Minibinder design against a Mucilaginibacter lipocalin-like protein

The target is a lipocalin-like domain-containing protein from Mucilaginibacter.

Target sequence: MKNPLVYFLLFLLLLVYGCSGNKSNNPNPTALAPVGTFNGHFEVIHHRSVSIDSASANITLEMQAATGYKITGDTATVHEGSYGGFIVYQANNTIYFQDHDTYLAAGAAAKVHLNGLYSYSYDGTTLQIGYHSYLDTLVLKYNLKKVN

Starting binder sequence: SEDEVFERMVDLAQHIRMLKQVYRDNNGQDEALSERVRDIIRGLQAELAELFKGASPEIVEFVKEIAQ

Predicted starting complex, target first:
């Protein structure tokens, strides 16, 4: 019993490493480095033991290489008006966001911060950003369009 | 909860590992980026060390392997 569980956990770890560790010299589908102003839908999904809870907001994400990122729009209840620096790592289609404010994970009333490591796709028009916690109990999704 | 703390530890380790790769790939070409990435890594390592104080040796070893 426990041996299969140990192998399952090791297998999951390899999948996580494989996705994140598919390296700079592995040809990934080209994702453009996102720069500009993007508007759209944010969703947070909590996978609890007996329920799935979700909340959403329409937000604007501004990304500029020289000045960083900023979230605006509907920041009243679900998503915080996060801002700070970011680093795009195109080799594995990830962005690291560094929220300028101190991040506090406080209770169920805490707003989501755009902070930490995310996967992304971007084709010049549609920007999708995603996060899954290790045990998949928290999922964050940004589905955004470039504004012109 | 214990699951939330464990998930935070794994997240920190994955962030550290990715940022180390960014640092290596930059290879000193952009000195400002290298310094910024190094400073971020140090901050994440400090937070991880605080979380390790409450974690079992098996969990600590597992998380350290991820952060390589």
């Amino acid at each position: 019993m426990k041996n299969p569980l140990v192998y399952f956990l090791l297998f999951l770890l390899l999948l996580v490493y494989g996705c994140s560790g598919n390296k700079s010299n592995n040809p990934n589908p080209t994702a453009l480095a996102p720069v500009g102003t993007f508007n759209g839908h944010f969703e947070v999904i909590h996978h609890r033991s007996v329920s799935i809870d979700s909340a959403s907001a329409n937000i604007t994400l501004e990304m500029q290489a020289a000045t960083g990122y900023k979230i605006t729009g509907d920041t009243a209840t679900v998503h915080e008006g996060s801002y700070g620096g970011f680093i795009v790592y195109q080799a594995n289609n990830t962005i690291y966001f560094q929220d300028h404010d101190t991040y506090l994970a406080a209770g169920a009333a805490a707003k989501v911060h755009l902070n930490g490591l995310y996967s992304y796709s971007y084709d010049g028009t549609t920007l999708q950003i995603g996060y899954h916690s290790y045990l998949d109990t928290l999922v964050l999704k940004y589905n955004l369009k470039k504004v012109n | 909860s214990e699951d939330e703390v464990f998930e935070r530890m794994v997240d920190l380790a994955q962030h550290i590992r990715m940022l180390k790769q960014v640092y290596r790939d930059n290879n000193g070409q952009d000195e400002a980026l290298s310094e910024r990435v190094r400073d971020i890594i140090r901050g994440l390592q400090a937070e991880l060390a605080e979380l390790f104080k409450g974690a079992s040796p098996e969990i600590v070893e597992f998380v350290k392997e991820i952060a390589q």

Everything said here about binding comes from computed structures and computed outcomes, with nothing measured.

The first candidate carries L44I, in the binder's second helix, where Leu44 only grazes the target's Tyr96. The substitution is expected to enhance affinity greatly, and the candidate becomes the baseline. Ile44 makes just as little contact with Tyr96, so the contacts do not explain the gain. The differently branched side chain may settle the binder's own helices more favorably.

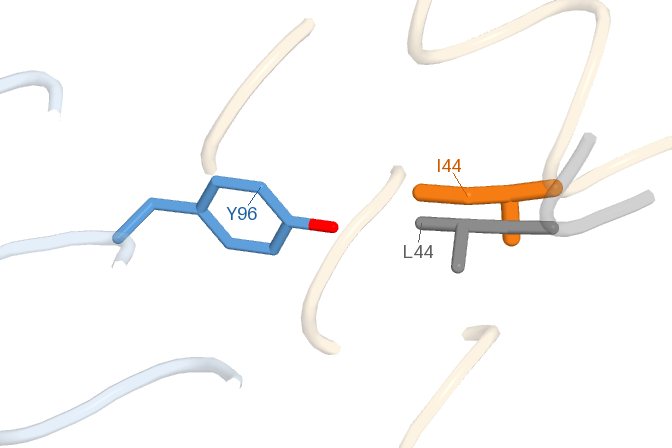
L44I beside the target's Tyr96, with the old side chain in gray, the new one in orange and target residues in blue. Here and below, any dashes link polar atoms that lie close in one sampled model; the text counts only contacts that most of the models share.

D25S alters the binder's first helix, where Asp25 lies against the target's Tyr89 and forms a hydrogen bond with it. This candidate is a far poorer predicted binder and is dropped. No reliable bound arrangement emerges for it. Serine can also form hydrogen bonds, but it is shorter and uncharged, and probably cannot stand in for a carboxylate at this tyrosine.

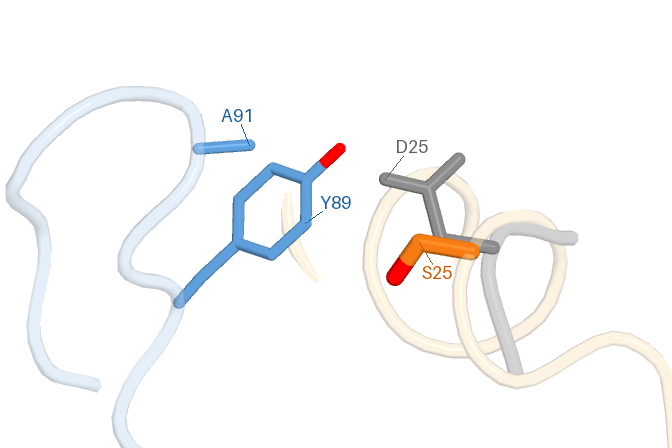
D25S overlaid on the baseline's pose, with the target's Tyr89 and Ala91.

In the second helix, I40L replaces an isoleucine that rests on the target's Tyr96. The change is expected to help, and it joins L44I in the baseline. Leu40 keeps the Tyr96 contact and also reaches the target's Gln98. Leucine is the same size as isoleucine but branches farther from the backbone, which may fit this stretch of strand better, and it is generally more comfortable in a helix.

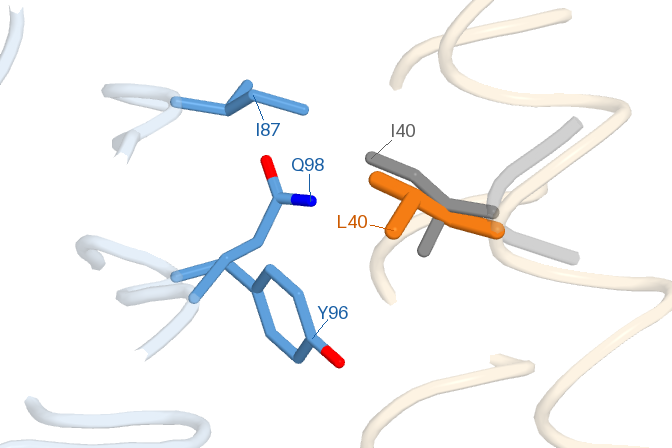
I40L with the target's Ile87, Tyr96 and Gln98.

The binder's Gln21, in the first helix, leans on the target's Tyr89, and Q21M exchanges it for methionine. A large reduction in affinity is expected, so Gln21 stays. The model cannot place this candidate on the target with confidence. Methionine has a similar length but lacks the polar tip, which suggests that the position needs polarity as well as reach.

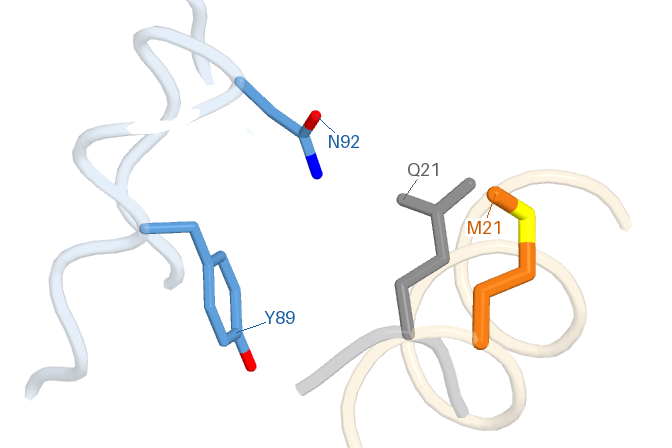
Q21M with the target's Tyr89 and Asn92.

L40Y puts an aromatic ring in place of the binder's Leu40, which touches the target's Tyr96 and Gln98. It is expected to hurt and is not kept. Tyr40 retains both contacts and adds the target's Ile87, but the binder shifts position. The binder's Leu33 now meets Ile87 and its Ile44 meets Tyr96, while its Arg36 loses hold of Ile87. The ring probably takes more room than the site offers, forcing a fit that is poorer despite the added contacts.

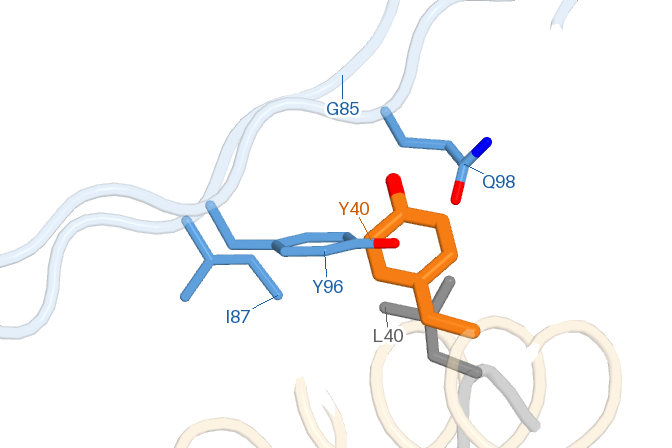
L40Y with the target's Gly85, Ile87, Tyr96 and Gln98.

With D25R, a long, positive side chain replaces the binder's Asp25, the hydrogen-bond partner of the target's Tyr89. The result is a much poorer predicted binder, and the baseline stands. There is no trustworthy model of the complex. Arginine reverses the charge and cannot accept a hydrogen bond as aspartate does. Together with the serine result, this points to a need for a short, acidic side chain.

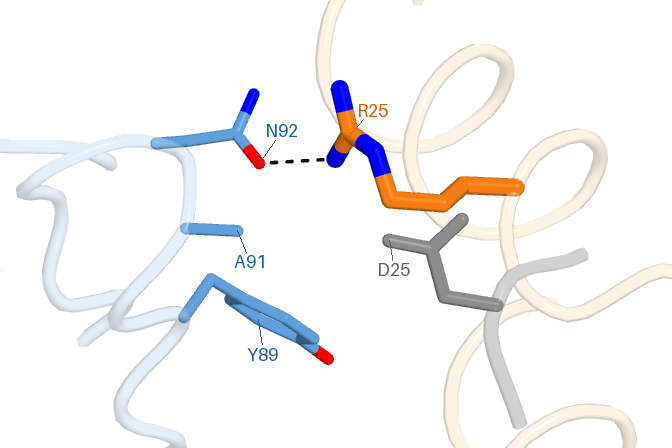
D25R with the target's Tyr89, Ala91 and Asn92.

D11N turns an acid into its amide in the first helix, where the binder's Asp11 both touches and hydrogen bonds to the target's Tyr131. Predicted affinity falls sharply, and the candidate is set aside. Asn11 still sits against Tyr131, but without the hydrogen bond. Since the two side chains are nearly the same shape, the cost probably comes from losing the charged carboxylate, whether through that bond or through wider electrostatic effects.

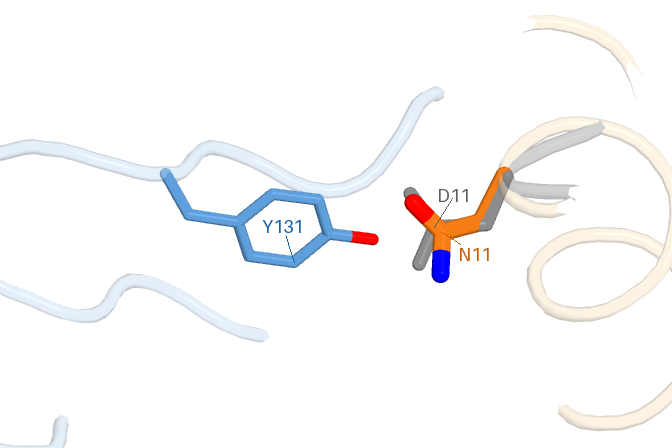
D11N and the target's Tyr131, with the previous binder overlaid on the new pose.

L40P places proline in the second helix, where the binder's Leu40 lies across the target's Tyr96 and Gln98. This is expected to hurt badly, and leucine is retained. The prediction gives no dependable binding pose. Proline lacks the backbone hydrogen that a helix relies on, so it probably distorts the helix as well as removing leucine's reach toward the target.

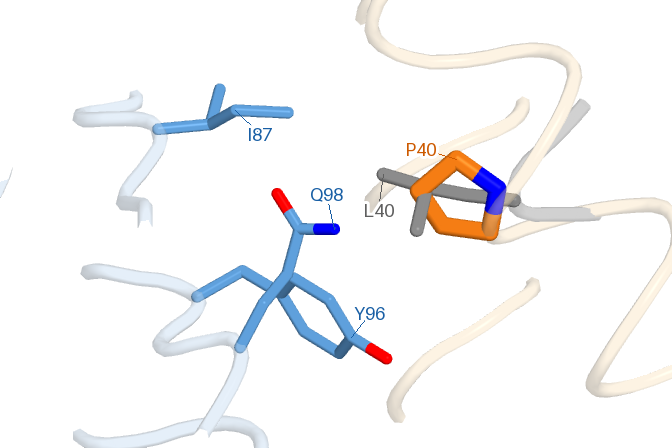
L40P overlaid on the baseline's pose, with the target's Ile87, Tyr96 and Gln98.

One turn earlier in that helix, the binder's Arg36 rests against the target's Ile87. R36W is expected to leave affinity about where it is, and the baseline keeps arginine. Trp36 spreads over the target's Gly85, Phe86 and Ile87 and forms a hydrogen bond with its Gln98, while the binder's Leu33 also comes to touch Ile87. The extra contacts bring no net gain, perhaps because they only offset what arginine provides. A positive charge does not appear essential here.

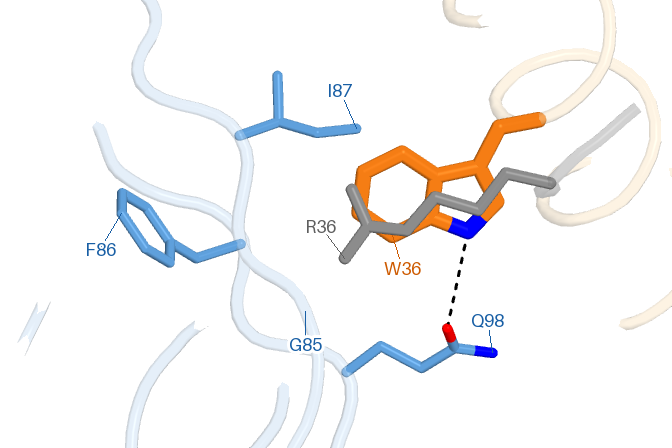
R36W with the target's Gly85, Phe86, Ile87 and Gln98.

Q21E swaps the amide of the binder's Gln21, which contacts the target's Tyr89, for a carboxylate. Predicted binding is essentially unchanged, and the substitution is not adopted. Glu21 lies against Tyr89 as glutamine does. Set beside the methionine result, this suggests that a polar end matters at this position, and that it can be either neutral or negative.

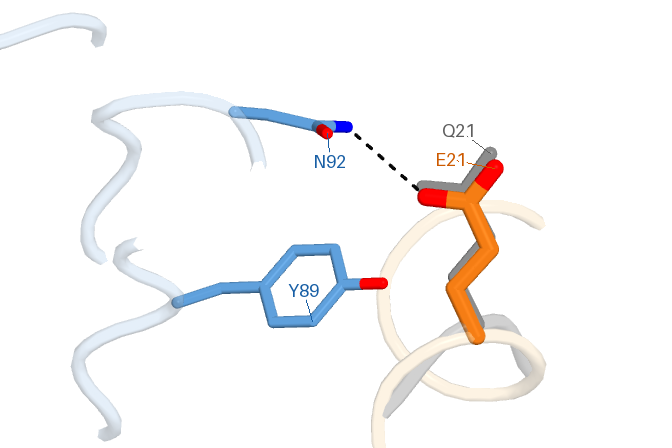
Q21E with the target's Tyr89 and Asn92.

D11L brings a hydrophobic side chain to the spot where the binder's Asp11 touches the target's Tyr131 and hydrogen bonds to it. It is expected to reduce affinity steeply and is discarded. Its placement on the target is too uncertain to read contacts from. Leucine, like asparagine, removes the negative charge, which strengthens the inference that the acid itself matters.

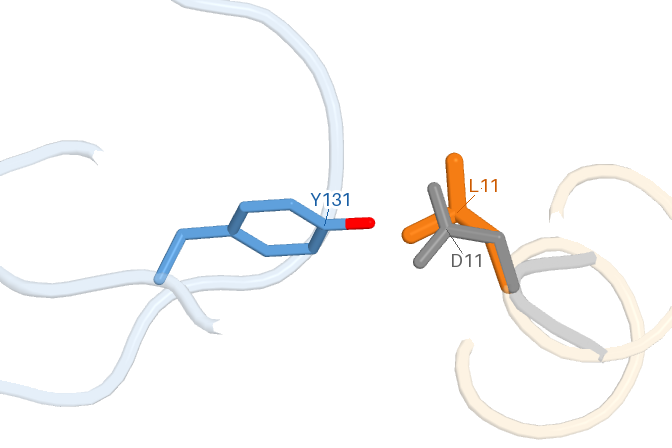
D11L overlaid on the baseline's pose, with the target's Tyr131.

The binder's Leu19, in the first helix, sits against the target's Tyr96, and L19Y enlarges it to a tyrosine. This makes a far poorer predicted binder, so Leu19 remains. No convincing complex is predicted. A likely reason is crowding, since a rigid ring with a polar hydroxyl may not fit where leucine meets the target's own ring.

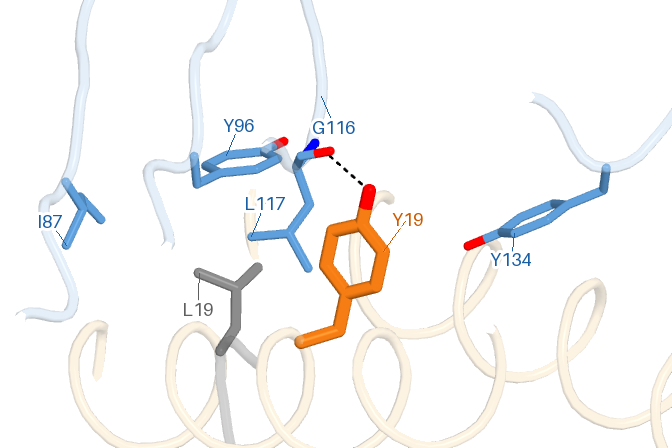
L19Y with the target's Ile87, Tyr96, Gly116, Leu117 and Tyr134.

R36E reverses the charge of the binder's Arg36, whose side chain touches the target's Ile87. The expected loss of affinity is large, and the baseline is unchanged. The model finds no pose it can support. Because neutral tryptophan is tolerated, losing the positive charge is unlikely to be the whole cause. Glutamate may be too short to cover Ile87, or its negative charge may be unwelcome there.

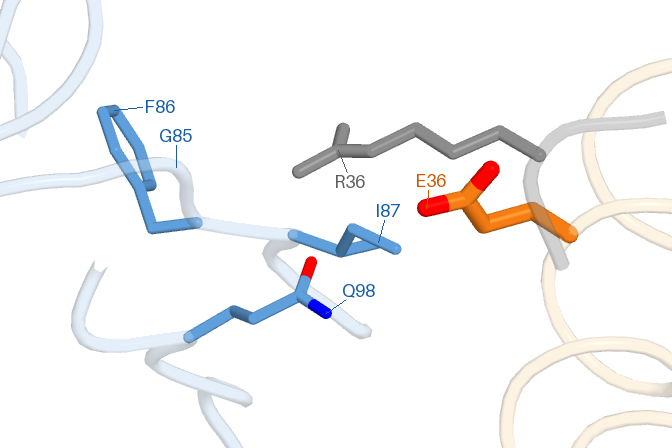
R36E with the target's Gly85, Phe86, Ile87 and Gln98.

H15Q falls in the middle of the first helix. The binder's His15 touches the target's Tyr96, Gly116 and Leu117, and forms a hydrogen bond with the Leu117 backbone. The candidate is a better predicted binder and becomes the baseline, with L44I and I40L still in place. Gln15 touches only Tyr96. Elsewhere, the binder's Glu7 gains close contact with the target's Ser133 and its Ile44 with Tyr96, while its Asp11 loses the hydrogen bond to the target's Tyr131.

The contacts alone do not account for the improvement, though a flexible glutamine may let the helices seat more easily than the histidine ring does. The result also suggests that the value of the binder's Asp11 goes beyond its one hydrogen bond.

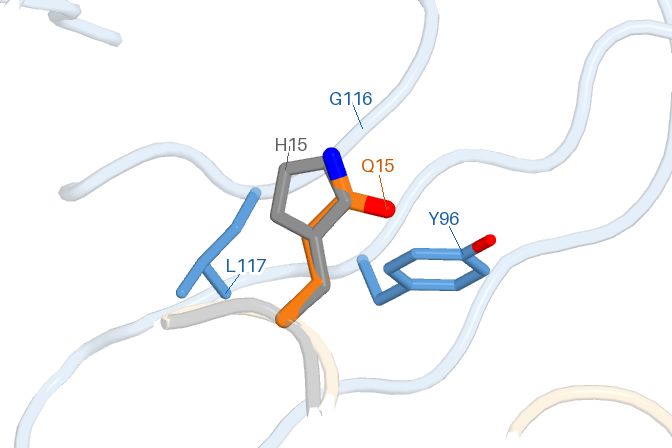
H15Q and the target's Tyr96, Gly116 and Leu117, with the previous binder overlaid on the new pose.

Near the start of the first helix, the binder's Phe6 lies against Tyr134 and Leu135 in a loop of the target. F6Y adds a hydroxyl to its ring. This is expected to neither help nor hurt, and phenylalanine stays. Tyr6 touches the same residues and forms no hydrogen bond with the target, so the shared ring probably does the work.

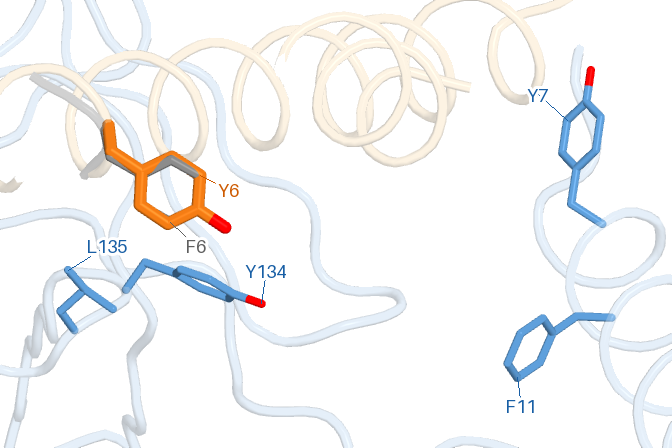
F6Y with the target's Tyr7, Phe11, Tyr134 and Leu135.

V22G removes the side chain of the binder's Val22, which reaches from the first helix to the target's Ile87 and Tyr89. Affinity is expected to drop substantially, and valine is kept. The bound position of this candidate cannot be predicted reliably. Glycine probably leaves a gap over these hydrophobic side chains, and its flexibility may also weaken the helix.

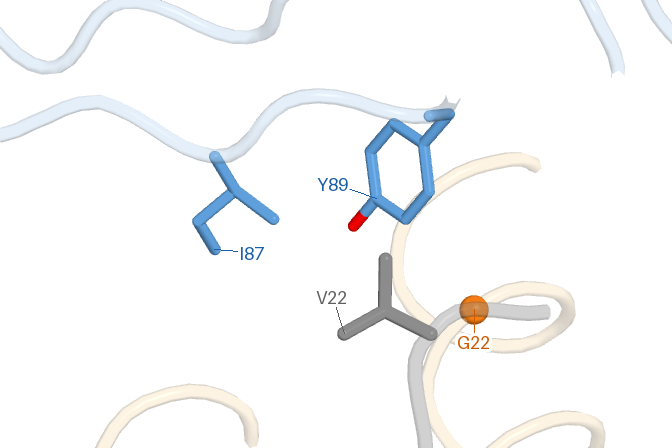
V22G with the target's Ile87 and Tyr89.

E7Q neutralizes the binder's Glu7, in the first helix. This glutamate hydrogen bonds to the target's Ser133 and Thr137 and to the backbone of Leu135, and fits closely against all three. The substitution is expected to hurt severely and is not carried forward. Gln7 keeps only the hydrogen bond to Thr137. A carboxylate accepts hydrogen bonds through both oxygens, whereas an amide trades one of them for a donor, which probably mismatches the loop's donor groups.

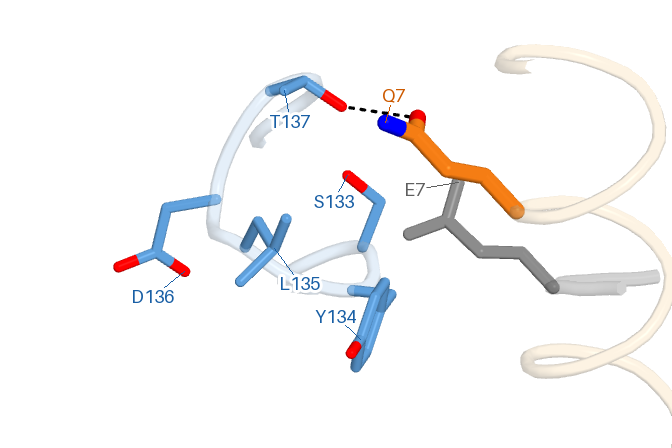
E7Q with the target's Ser133, Tyr134, Leu135, Asp136 and Thr137.

D3E lengthens the binder's Asp3, which touches the target's Leu135 from the beginning of the first helix. The candidate is about as good a predicted binder as the baseline, which stays as it is. Glu3 keeps the Leu135 contact, while the binder shifts and its Phe62, in the third helix, meets the target's Leu13. This end of the helix seems to have room for either acid.

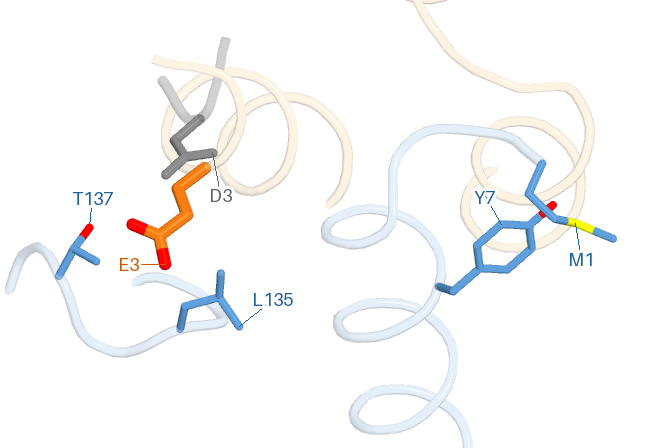
D3E with the target's Met1, Tyr7, Leu135 and Thr137.

E7R substitutes arginine for the binder's Glu7, which is hydrogen bonded to the target's Ser133, Thr137 and Leu135 backbone. It is expected to reduce affinity greatly and is rejected. No credible bound structure results. Arginine is longer, positive and a hydrogen-bond donor, so, like glutamine, it probably fails to supply the acceptors this loop calls for.

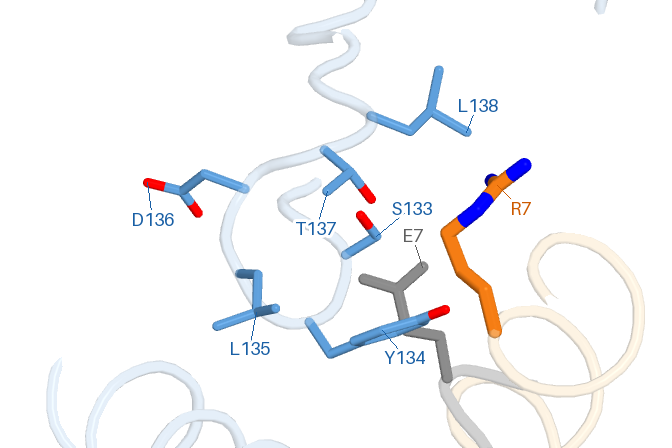
E7R with the target's loop from Ser133 to Thr137, and its Leu138.

The best design overall combines L44I, I40L and H15Q. It is a far better predicted binder than the starting design, and its interface is modelled with confidence.

Final binder sequence: SEDEVFERMVDLAQQIRMLKQVYRDNNGQDEALSERVRDLIRGIQAELAELFKGASPEIVEFVKEIAQ

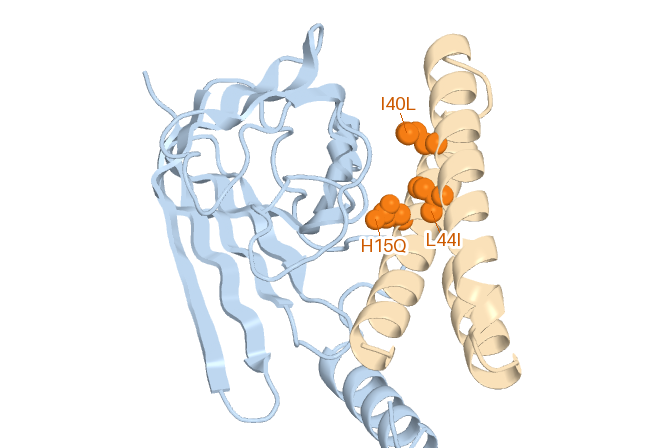
The final complex, with the target in pale blue, the binder in pale orange and the side chains that differ from the start as orange spheres.

The predictions favor a binder whose first helix presents acids at three places. Glu7 hydrogen bonds into the target's loop at Ser133, Leu135 and Thr137, Asp11 lies against the target's Tyr131, and Asp25 hydrogen bonds to the target's Tyr89. Every replacement tried at these positions carries a large predicted cost, even the matching amides at 7 and 11.

Between these acids and along the second helix, the predictions favor moderately sized aliphatic side chains. The binder's Leu19, Leu40 and Ile44 gather around the target's Tyr96, and its Val22 covers the target's Ile87 and Tyr89. Glutamine is preferred to histidine at binder position 15, also beside Tyr96. The binder's Met18, on the target's Tyr89, Tyr96 and Leu117, and its Val10 and Phe62, on the target's Tyr134, complete the modelled interface but are untested.

There is some latitude at other binder positions: 3 takes aspartate or glutamate, 6 phenylalanine or tyrosine, 21 glutamine or glutamate, and 36 arginine or tryptophan. The predictions argue against tyrosine at 19 or 40, glycine at 22, proline at 40, methionine at 21 and glutamate at 36. Throughout, they favor side chains of suitable shape and charge over those that simply touch more of the target.